# A nanobody against a recombinase catalytic domain

A tryptophan on a beta strand was the landmark of this site, with a helix on one side and a loop carrying a glutamate and a phenylalanine on the other. The target was a resolvase/invertase-type recombinase catalytic domain-containing protein from Rhodobacterales. Every structure and binding effect we will discuss was computed, and none was measured.

Target sequence: MSIIWGYILEAPGRPPLAKQREVMRALGVDMSEFGTCWHDKITKGSTRPRSQLTGRNDLLLAVMEGDKVVIAAPLCLGLSERDAAWLLAELAERKVEVTVNGDLDTIKPGDDHSDMLRRVASAHNVHHVRVAKAKARAKSK

Starting nanobody: EVQLVESGGGLVQTGDSLRLSCAASGSISSFPFMAWFRQAPGKQRELVARVDGSGSILYADFAKVRFTISRDTAKQTVYLQMSSLRPEDTAVYYCAVWWRSKLYWGQGTQVTVSS

Backbone model:
């Protein structure tokens, strides 16, 4: 029997935990204490996502061909564009279906990733601009 | 906190069989899955087989023919029956469960297959 896994990434610029949990429930992830949702929380920037995102590492150990992974938003795939692209490639290698932000963004094994990668790039660019604006406001005070 | 205890490892010869056991401190039917992993020297830990709470089983490709996972819910124990063992099966075998957003690991049991 295939499993529907959830992955929650709490980090700056990502949706709040409650919103990510709502997406997981809506897409059939068991959110009980016996459910299959993995979770990472990063409060500071990280340049080493593959060592820092231990929940994501455990997810990659646990998934098998035919499983499904649910992610709440493109920014929740990773801590950078490169990191998110890496995760998508790893899940594709394992022949795992990936759904990002509901049914609108389901990627099946063998599907092209170009549209999702463009959305990931756009989400990271918006986030970077917001961080730069916040830093500029803090300095002008 | 989940406690897992593996047993049944040892030194065997090519072609032999071994049965590994993993006793859990909780109800194994309540976990999303229990699994066997293995880690050979200098290699990454890899999934061997998993069984979910309903008893559904999946195997890694290398394990499908020679290994059998099973469970005894009365004893809260998961087994890995390994047959036709080969030197490349030499590894530390780990039991794991997923619970409360985390993998919990046993201490591991060494399996060594001599030629």
């Amino acid at each position: 029997m295939s499993i529907i896994w959830g992955y929650i990434l709490e980090a700056p610029g990502r949706p709040p935990l409650a919103k990510q949990r709502e997406v997981m429930r809506a897409l059939g992830v068991d959110m009980s204490e016996f459910g299959t949702c993995w979770h990472d929380k990063i409060t500071k920037g990280s340049t080493r996502p593959r060592s820092q995102l231990t929940g994501r590492n455990d997810l990659l150990l646990a998934v098998m061909e035919g499983d499904k992974v649910v992610i709440a938003a493109p920014l929740c795939l990773g801590l950078s564009e490169r990191d998110a692209a890496w995760l998508l490639a790893e899940l594709a290698e394992r022949k795992v279906e990936v759904t990002v932000n509901g049914d609108l963004d389901t990627i099946k094994p063998g599907d092209d990733h170009s549209d999702m990668l463009r959305r990931v790039a756009s989400a990271h660019n918006v986030h970077h601009v917001r961080v730069a604006k916040a830093k500029a406001r803090a300095k002008s005070k | 906190e989940v406690q897992l205890v593996e047993s049944g490892g040892g030194l065997v010869q090519t072609g032999d069989s071994l049965r590994l056991s993993c006793a859990a401190s909780g109800s194994i039917s309540s976990f999303p899955f229990m699994a066997w992993f293995r880690q050979a020297p200098g290699k990454q830990r890899e999934l061997v087989a998993r069984v979910d709470g309903s008893g559904s089983i999946l195997y890694a490709d290398f394990a499908k023919v020679r290994f059998t996972i099973s469970r005894d819910t009365a004893k809260q124990t998961v087994y890995l029956q390994m047959s036709s063992l080969r030197p490349e099966d030499t590894a530390v075998y780990y039991c794991a469960v997923w619970w409360r957003s985390k993998l919990y690991w046993g201490q591991g049991t060494q399996v060594t297959v001599s030629s």

Numbering runs sequentially along each chain, without an antibody scheme. Mutations always refer to the nanobody, and each candidate was built on the best design so far, the incumbent.

## CDR3 and the central strand

We begin with W98A. The binder's W98 lay along target residues G35, T36, C37 and W38, our landmark tryptophan. Predicted affinity increased, and this candidate became the incumbent. A98 touched only W38, but the binder's F33 gained contacts with target I3 and T36 and a backbone hydrogen bond to F34. Removing the bulky ring probably let CDR1 settle closer.

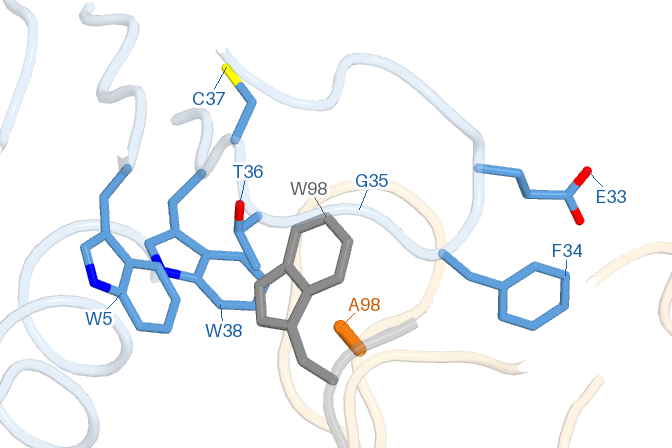
W98A beside target residues E33 to W38, with the old side chain gray, the new one orange and the target blue. Only one of the repeated predictions is pictured each time, with dashes for its possible hydrogen bonds; the discussion ignores those that don't recur across predictions.

## Across the three loops

The next candidate combined F33Y, R50M, S56W and S101V. F33 sat against target I3, W5 and T36, while R50 touched I3 and M64, hydrogen-bonded to the A62 backbone and formed a salt bridge with D67. S56 met target M1, and S101 bonded to the C37 backbone beside W38 and H39. The calculation strongly disfavored the set and found no reliable pose. Methionine cannot replace arginine's polar bonds, though that was only one possible cause.

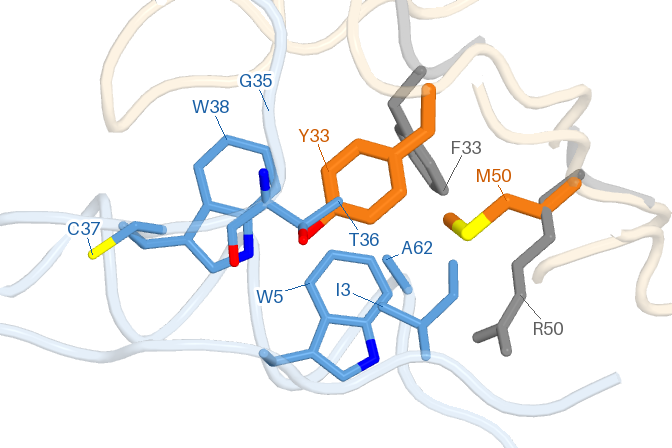
R50M and F33Y, overlaid on the earlier pose, near target I3, W5, T36 and A62.

## Between the strand and the helix

S29N came paired with L103Y. S29 only grazed target F34, whereas L103 nestled against W38 and D58 and hydrogen-bonded to D58 through its backbone. This candidate ranked far worse, with no dependable binding geometry. Tyrosine's hydroxyl may have been hard to accommodate, but S29N could have contributed.

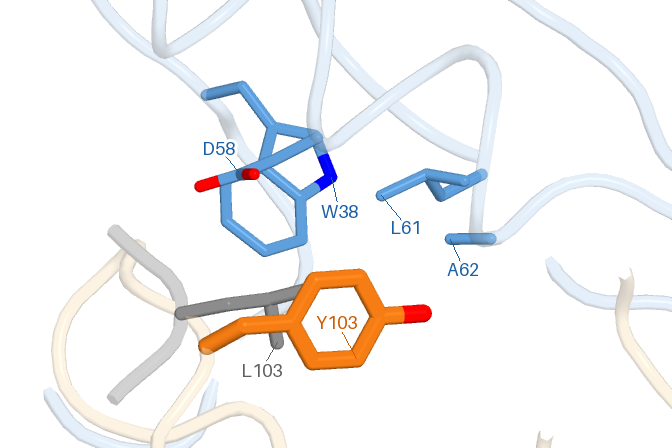
L103Y among target W38, D58, L61 and A62.

L103N changed that same leucine, next to target W38 and D58, on its own. Predicted affinity decreased sharply, and the complex could not be placed with confidence. Asparagine is close to leucine in size, so polarity was the likely problem beside the tryptophan ring.

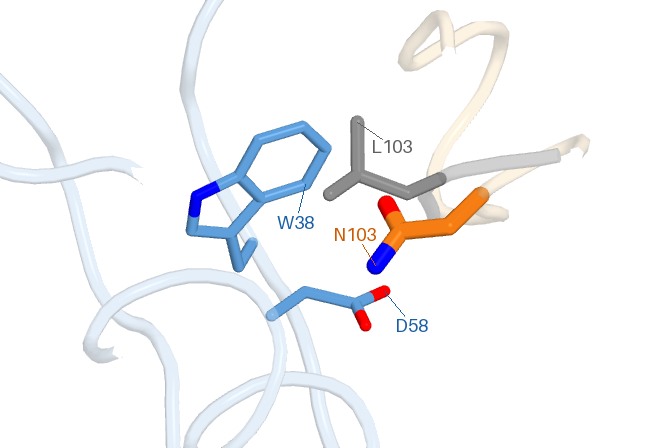
L103N, overlaid on the earlier pose, with target W38 and D58.

L103R then put a positive charge where the leucine met target W38 and the acidic D58. It was heavily disfavored by the calculation, leaving the pose uncertain. Any attraction to the aspartate apparently failed to compensate for lost hydrophobic packing.

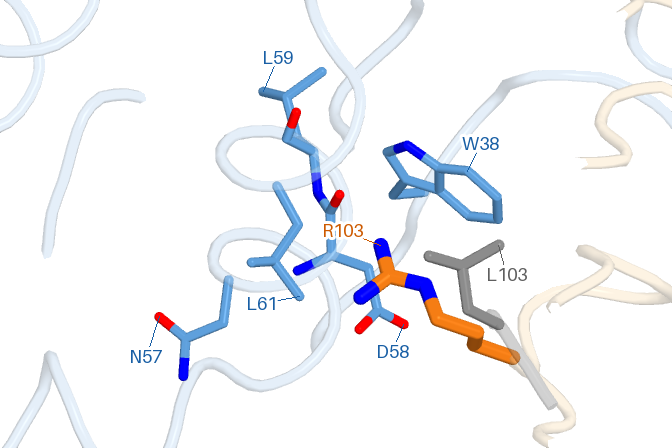
L103R, overlaid on the earlier pose, near target W38, D58 and L61.

## CDR2 and CDR3 together

Another candidate carried R50I, S56D, S101D and L103V. These replaced the arginine paired with target D67, the serines at M1 and C37, and the leucine against W38. It ranked much worse and yielded no trustworthy complex. Losing the salt bridge, shortening the leucine and adding acids near an already acidic surface were all plausible costs.

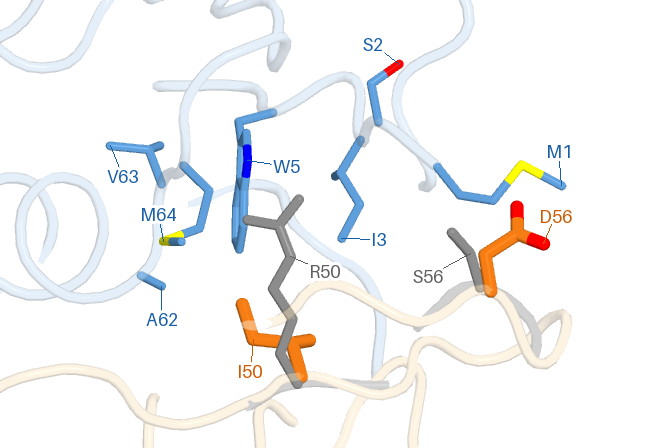
R50I and S56D, overlaid on the earlier pose, near target M1, I3, A62 and M64.

Next came F33T, L58V, W99M and S101M. F33 covered target I3, W5 and T36, L58 rested on M64, W99 touched F34 and hydrogen-bonded to E33, and S101 bonded to the C37 backbone. There was a large decrease in predicted affinity, and no clear pose emerged. Threonine may have covered the hydrophobic patch poorly, or methionine may have crowded the strand at 101.

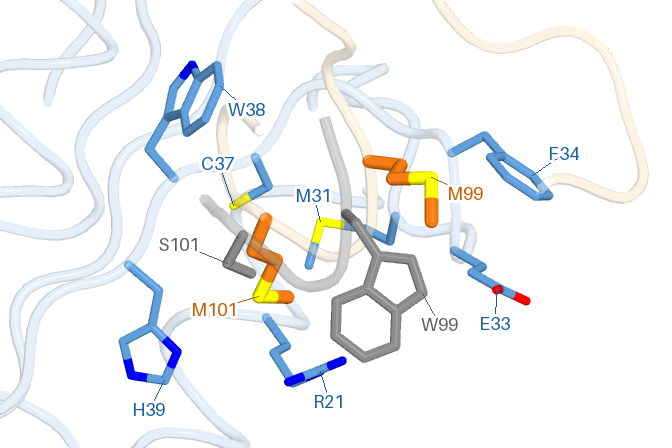
S101M and W99M near target E33, F34, C37, W38 and H39.

## Along CDR3

R100S and S101G trimmed neighboring side chains. R100 leaned on target E33 and shared a backbone hydrogen bond with it, while S101 engaged C37, W38 and H39. The ranking was essentially unchanged, so the incumbent stayed. S100 kept the bond to E33, and G101 made a backbone bond to target H39. Main-chain contacts seemed able to stand in for the side chains here.

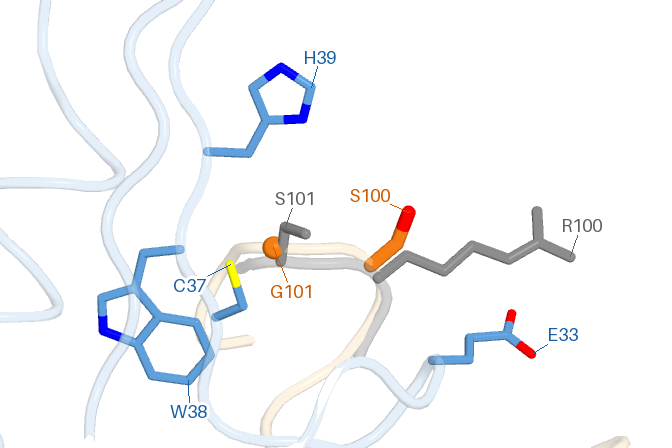
S101G and R100S with target E33, C37, W38 and H39.

D52Y and L103Q were tried together. D52, in CDR2, just brushed target I3, and L103 still lay against W38 and D58. The pair ranked far worse, without a credible pose. Glutamine echoed the earlier polar replacements at 103, although the added bulk at 52 could also have mattered.

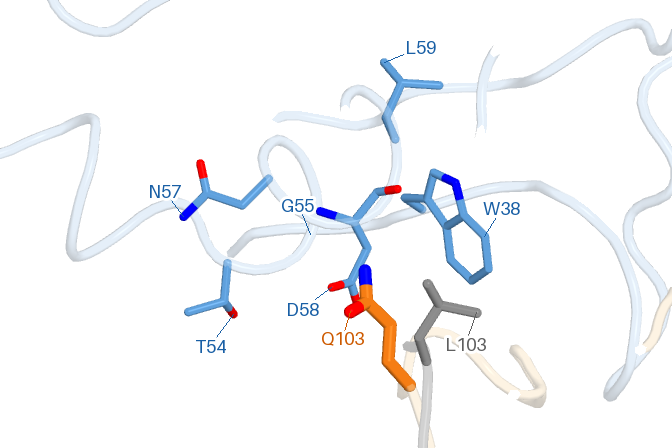
L103Q, overlaid on the earlier pose, near target W38, T54, G55 and D58.

W99G with L103F removed one aromatic side chain and introduced another. W99 had contacted target E33 and F34, and L103 had contacted W38 and D58. The calculation favored this candidate, which took over as incumbent. F103 kept both neighbors and also reached target A62, while G99 hardly met the target. Binder F33 lost its backbone bond to F34, and S56 left M1. A larger nonpolar ring plausibly filled the space by the helix better, and glycine may have eased the loop's fit, but their contributions were not separated.

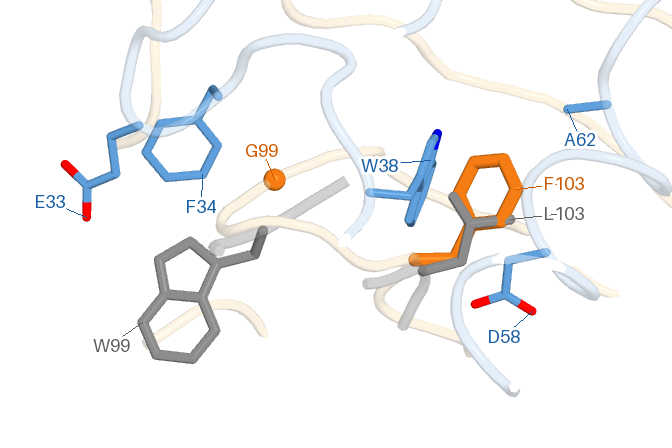
L103F and W99G with target E33, F34, W38, D58 and A62.

## The flanks of the site

P32L and L58S altered the proline on target F34 and the leucine on target M1 and M64. Predicted affinity decreased steeply, and no pose was well supported. Proline may have held CDR1 in shape, while serine offered less hydrophobic surface; either change could have been responsible.

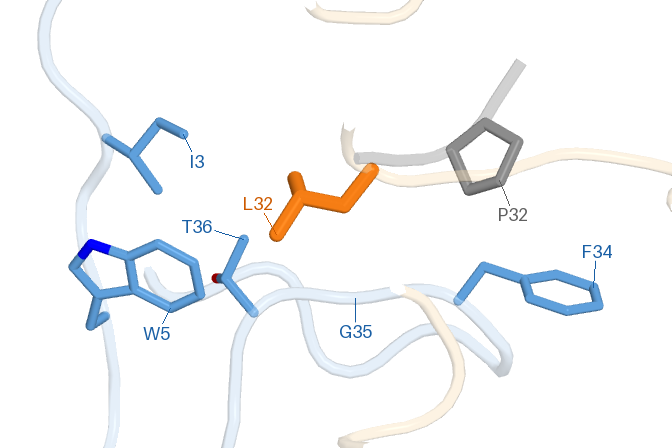
P32L near target I3, W5, F34, G35 and T36.

K102S shortened a lysine lying against target W38. The calculation was about indifferent, and the incumbent remained. S102 touched target T54 and D58 instead, and binder F33 regained its backbone bond to F34, but S101 lost its contacts with C37 and W38. Gains and losses apparently balanced.

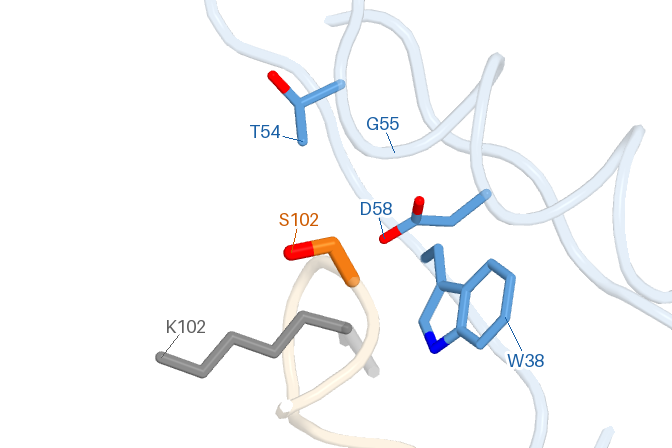
K102S with target W38, T54, G55 and D58.

## The CDR3 tip and CDR1

R100S and S101G returned, now with K102R and F103L. In this incumbent, R100 formed a salt bridge with target E33, S101 bonded to C37, K102 touched W38, and F103 spanned W38, D58 and A62. The combination ranked far worse. S100 retained only the backbone bond, G101 and R102 scarcely reached the target, and L103 missed A62. Changes tolerated earlier may have become costly with G99 in place and less packing at 103.

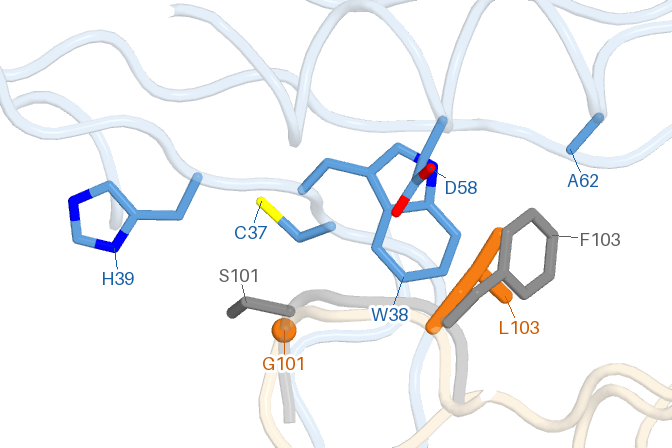
F103L and S101G with target C37, W38, H39, D58 and A62.

Then we had P32R, G99I, R100M and K102M. P32 rested on target F34, G99 skimmed E33 and F34, R100 paired with E33, and K102 lay on W38. This set was strongly disfavored by the calculation, and its placement was unresolved. Possible reasons included the lost salt bridge and altered loop shapes once proline and glycine were gone.

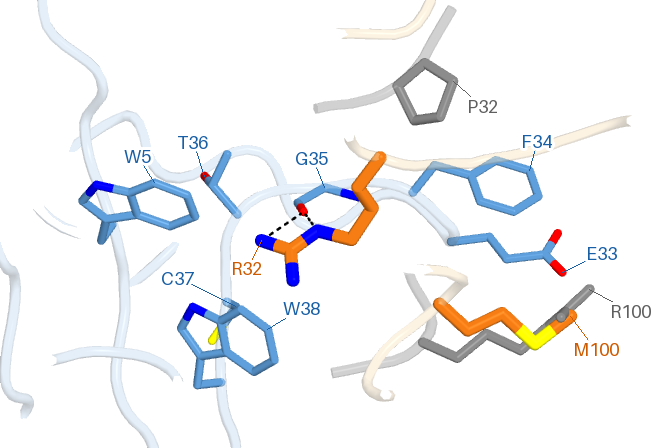
P32R and R100M near target W5 and residues E33 to W38.

## CDR1 and its surroundings

P32L and F33L replaced the proline on target F34 and the phenylalanine on target I3 and W5. The candidate ranked worse. Both leucines kept those partners, though binder D52 lost touch with I3 and S101 with W38. The contacts offered little explanation, but this was another setback involving the proline.

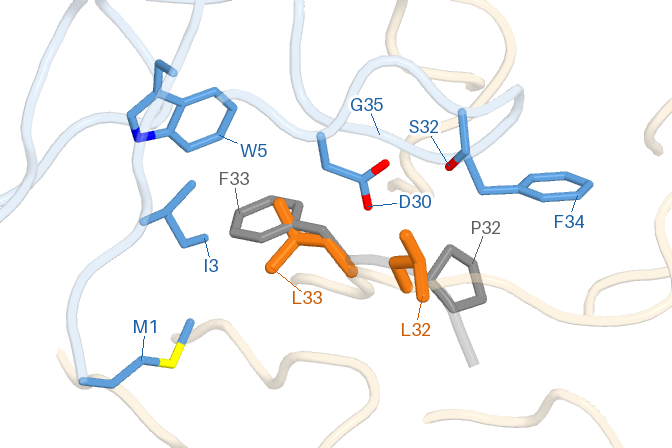
F33L and P32L near target I3, W5, S32 and F34.

F33L also appeared with G53R, L58S and K102S. F33 touched target I3 and W5, G53 had no stable partner, L58 covered M1 and M64, and K102 met W38. Predicted affinity increased, making this the incumbent. R53 formed a salt bridge with target D30 and a hydrogen bond to S32. L33 kept W5, S58 kept M64, and S102 reached T54 and D58.

Elsewhere, binder G99 gained a backbone hydrogen bond to W38, and W105 touched and hydrogen-bonded to D58. Binder I28 left F34, D52 left I3, and R100 lost its backbone bond to E33. The new charge pair was an appealing explanation, though G53R was never tested alone. Since F33L and L58S were tolerated here, P32L became the likelier culprit in their earlier pairings.

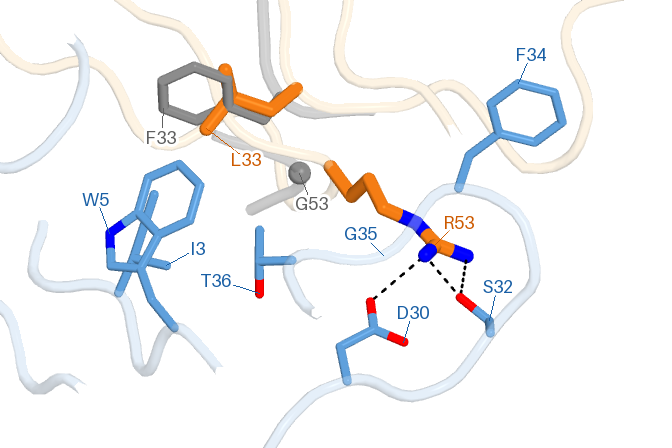
F33L and G53R near target I3, W5, D30, S32 and F34.

## What the target wants

That candidate was the overall best, carrying F33L, G53R, L58S, W98A, W99G, K102S and L103F. It ranked far better than the start, with a confidently predicted interface.

Its sequence: EVQLVESGGGLVQTGDSLRLSCAASGSISSFPLMAWFRQAPGKQRELVARVDRSGSISYADFAKVRFTISRDTAKQTVYLQMSSLRPEDTAVYYCAVAGRSSFYWGQGTQVTVSS

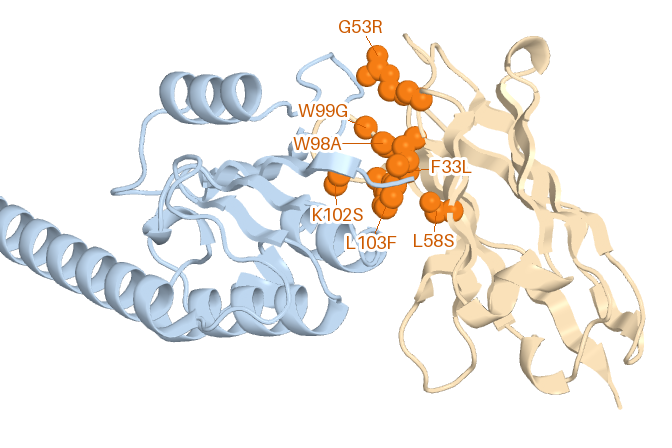
The final complex, with the target pale blue, the binder pale orange and side chains that differ from the start as orange spheres.

The predictions favored a nonpolar side chain at binder position 103, with phenylalanine spanning target W38, D58 and A62 in the best design. Along the strand they favored a small residue at 98 and accommodated glycine at 99, leaving room for backbone hydrogen bonds. Proline at 32 suited target F34, and leucine or phenylalanine at 33 suited W5. Framework residues F37, L47 and W105 covered the patch formed by target L61, A62 and M64.

Around that core, the favored design paired binder R50, R53 and R100 with target D67, D30 and E33, respectively, and tolerated serine at 58 and 102. The calculations argued against tryptophan at 98 and polar or charged side chains at 103. They also suggested caution in replacing P32 or R50, although those were only ever changed alongside other residues.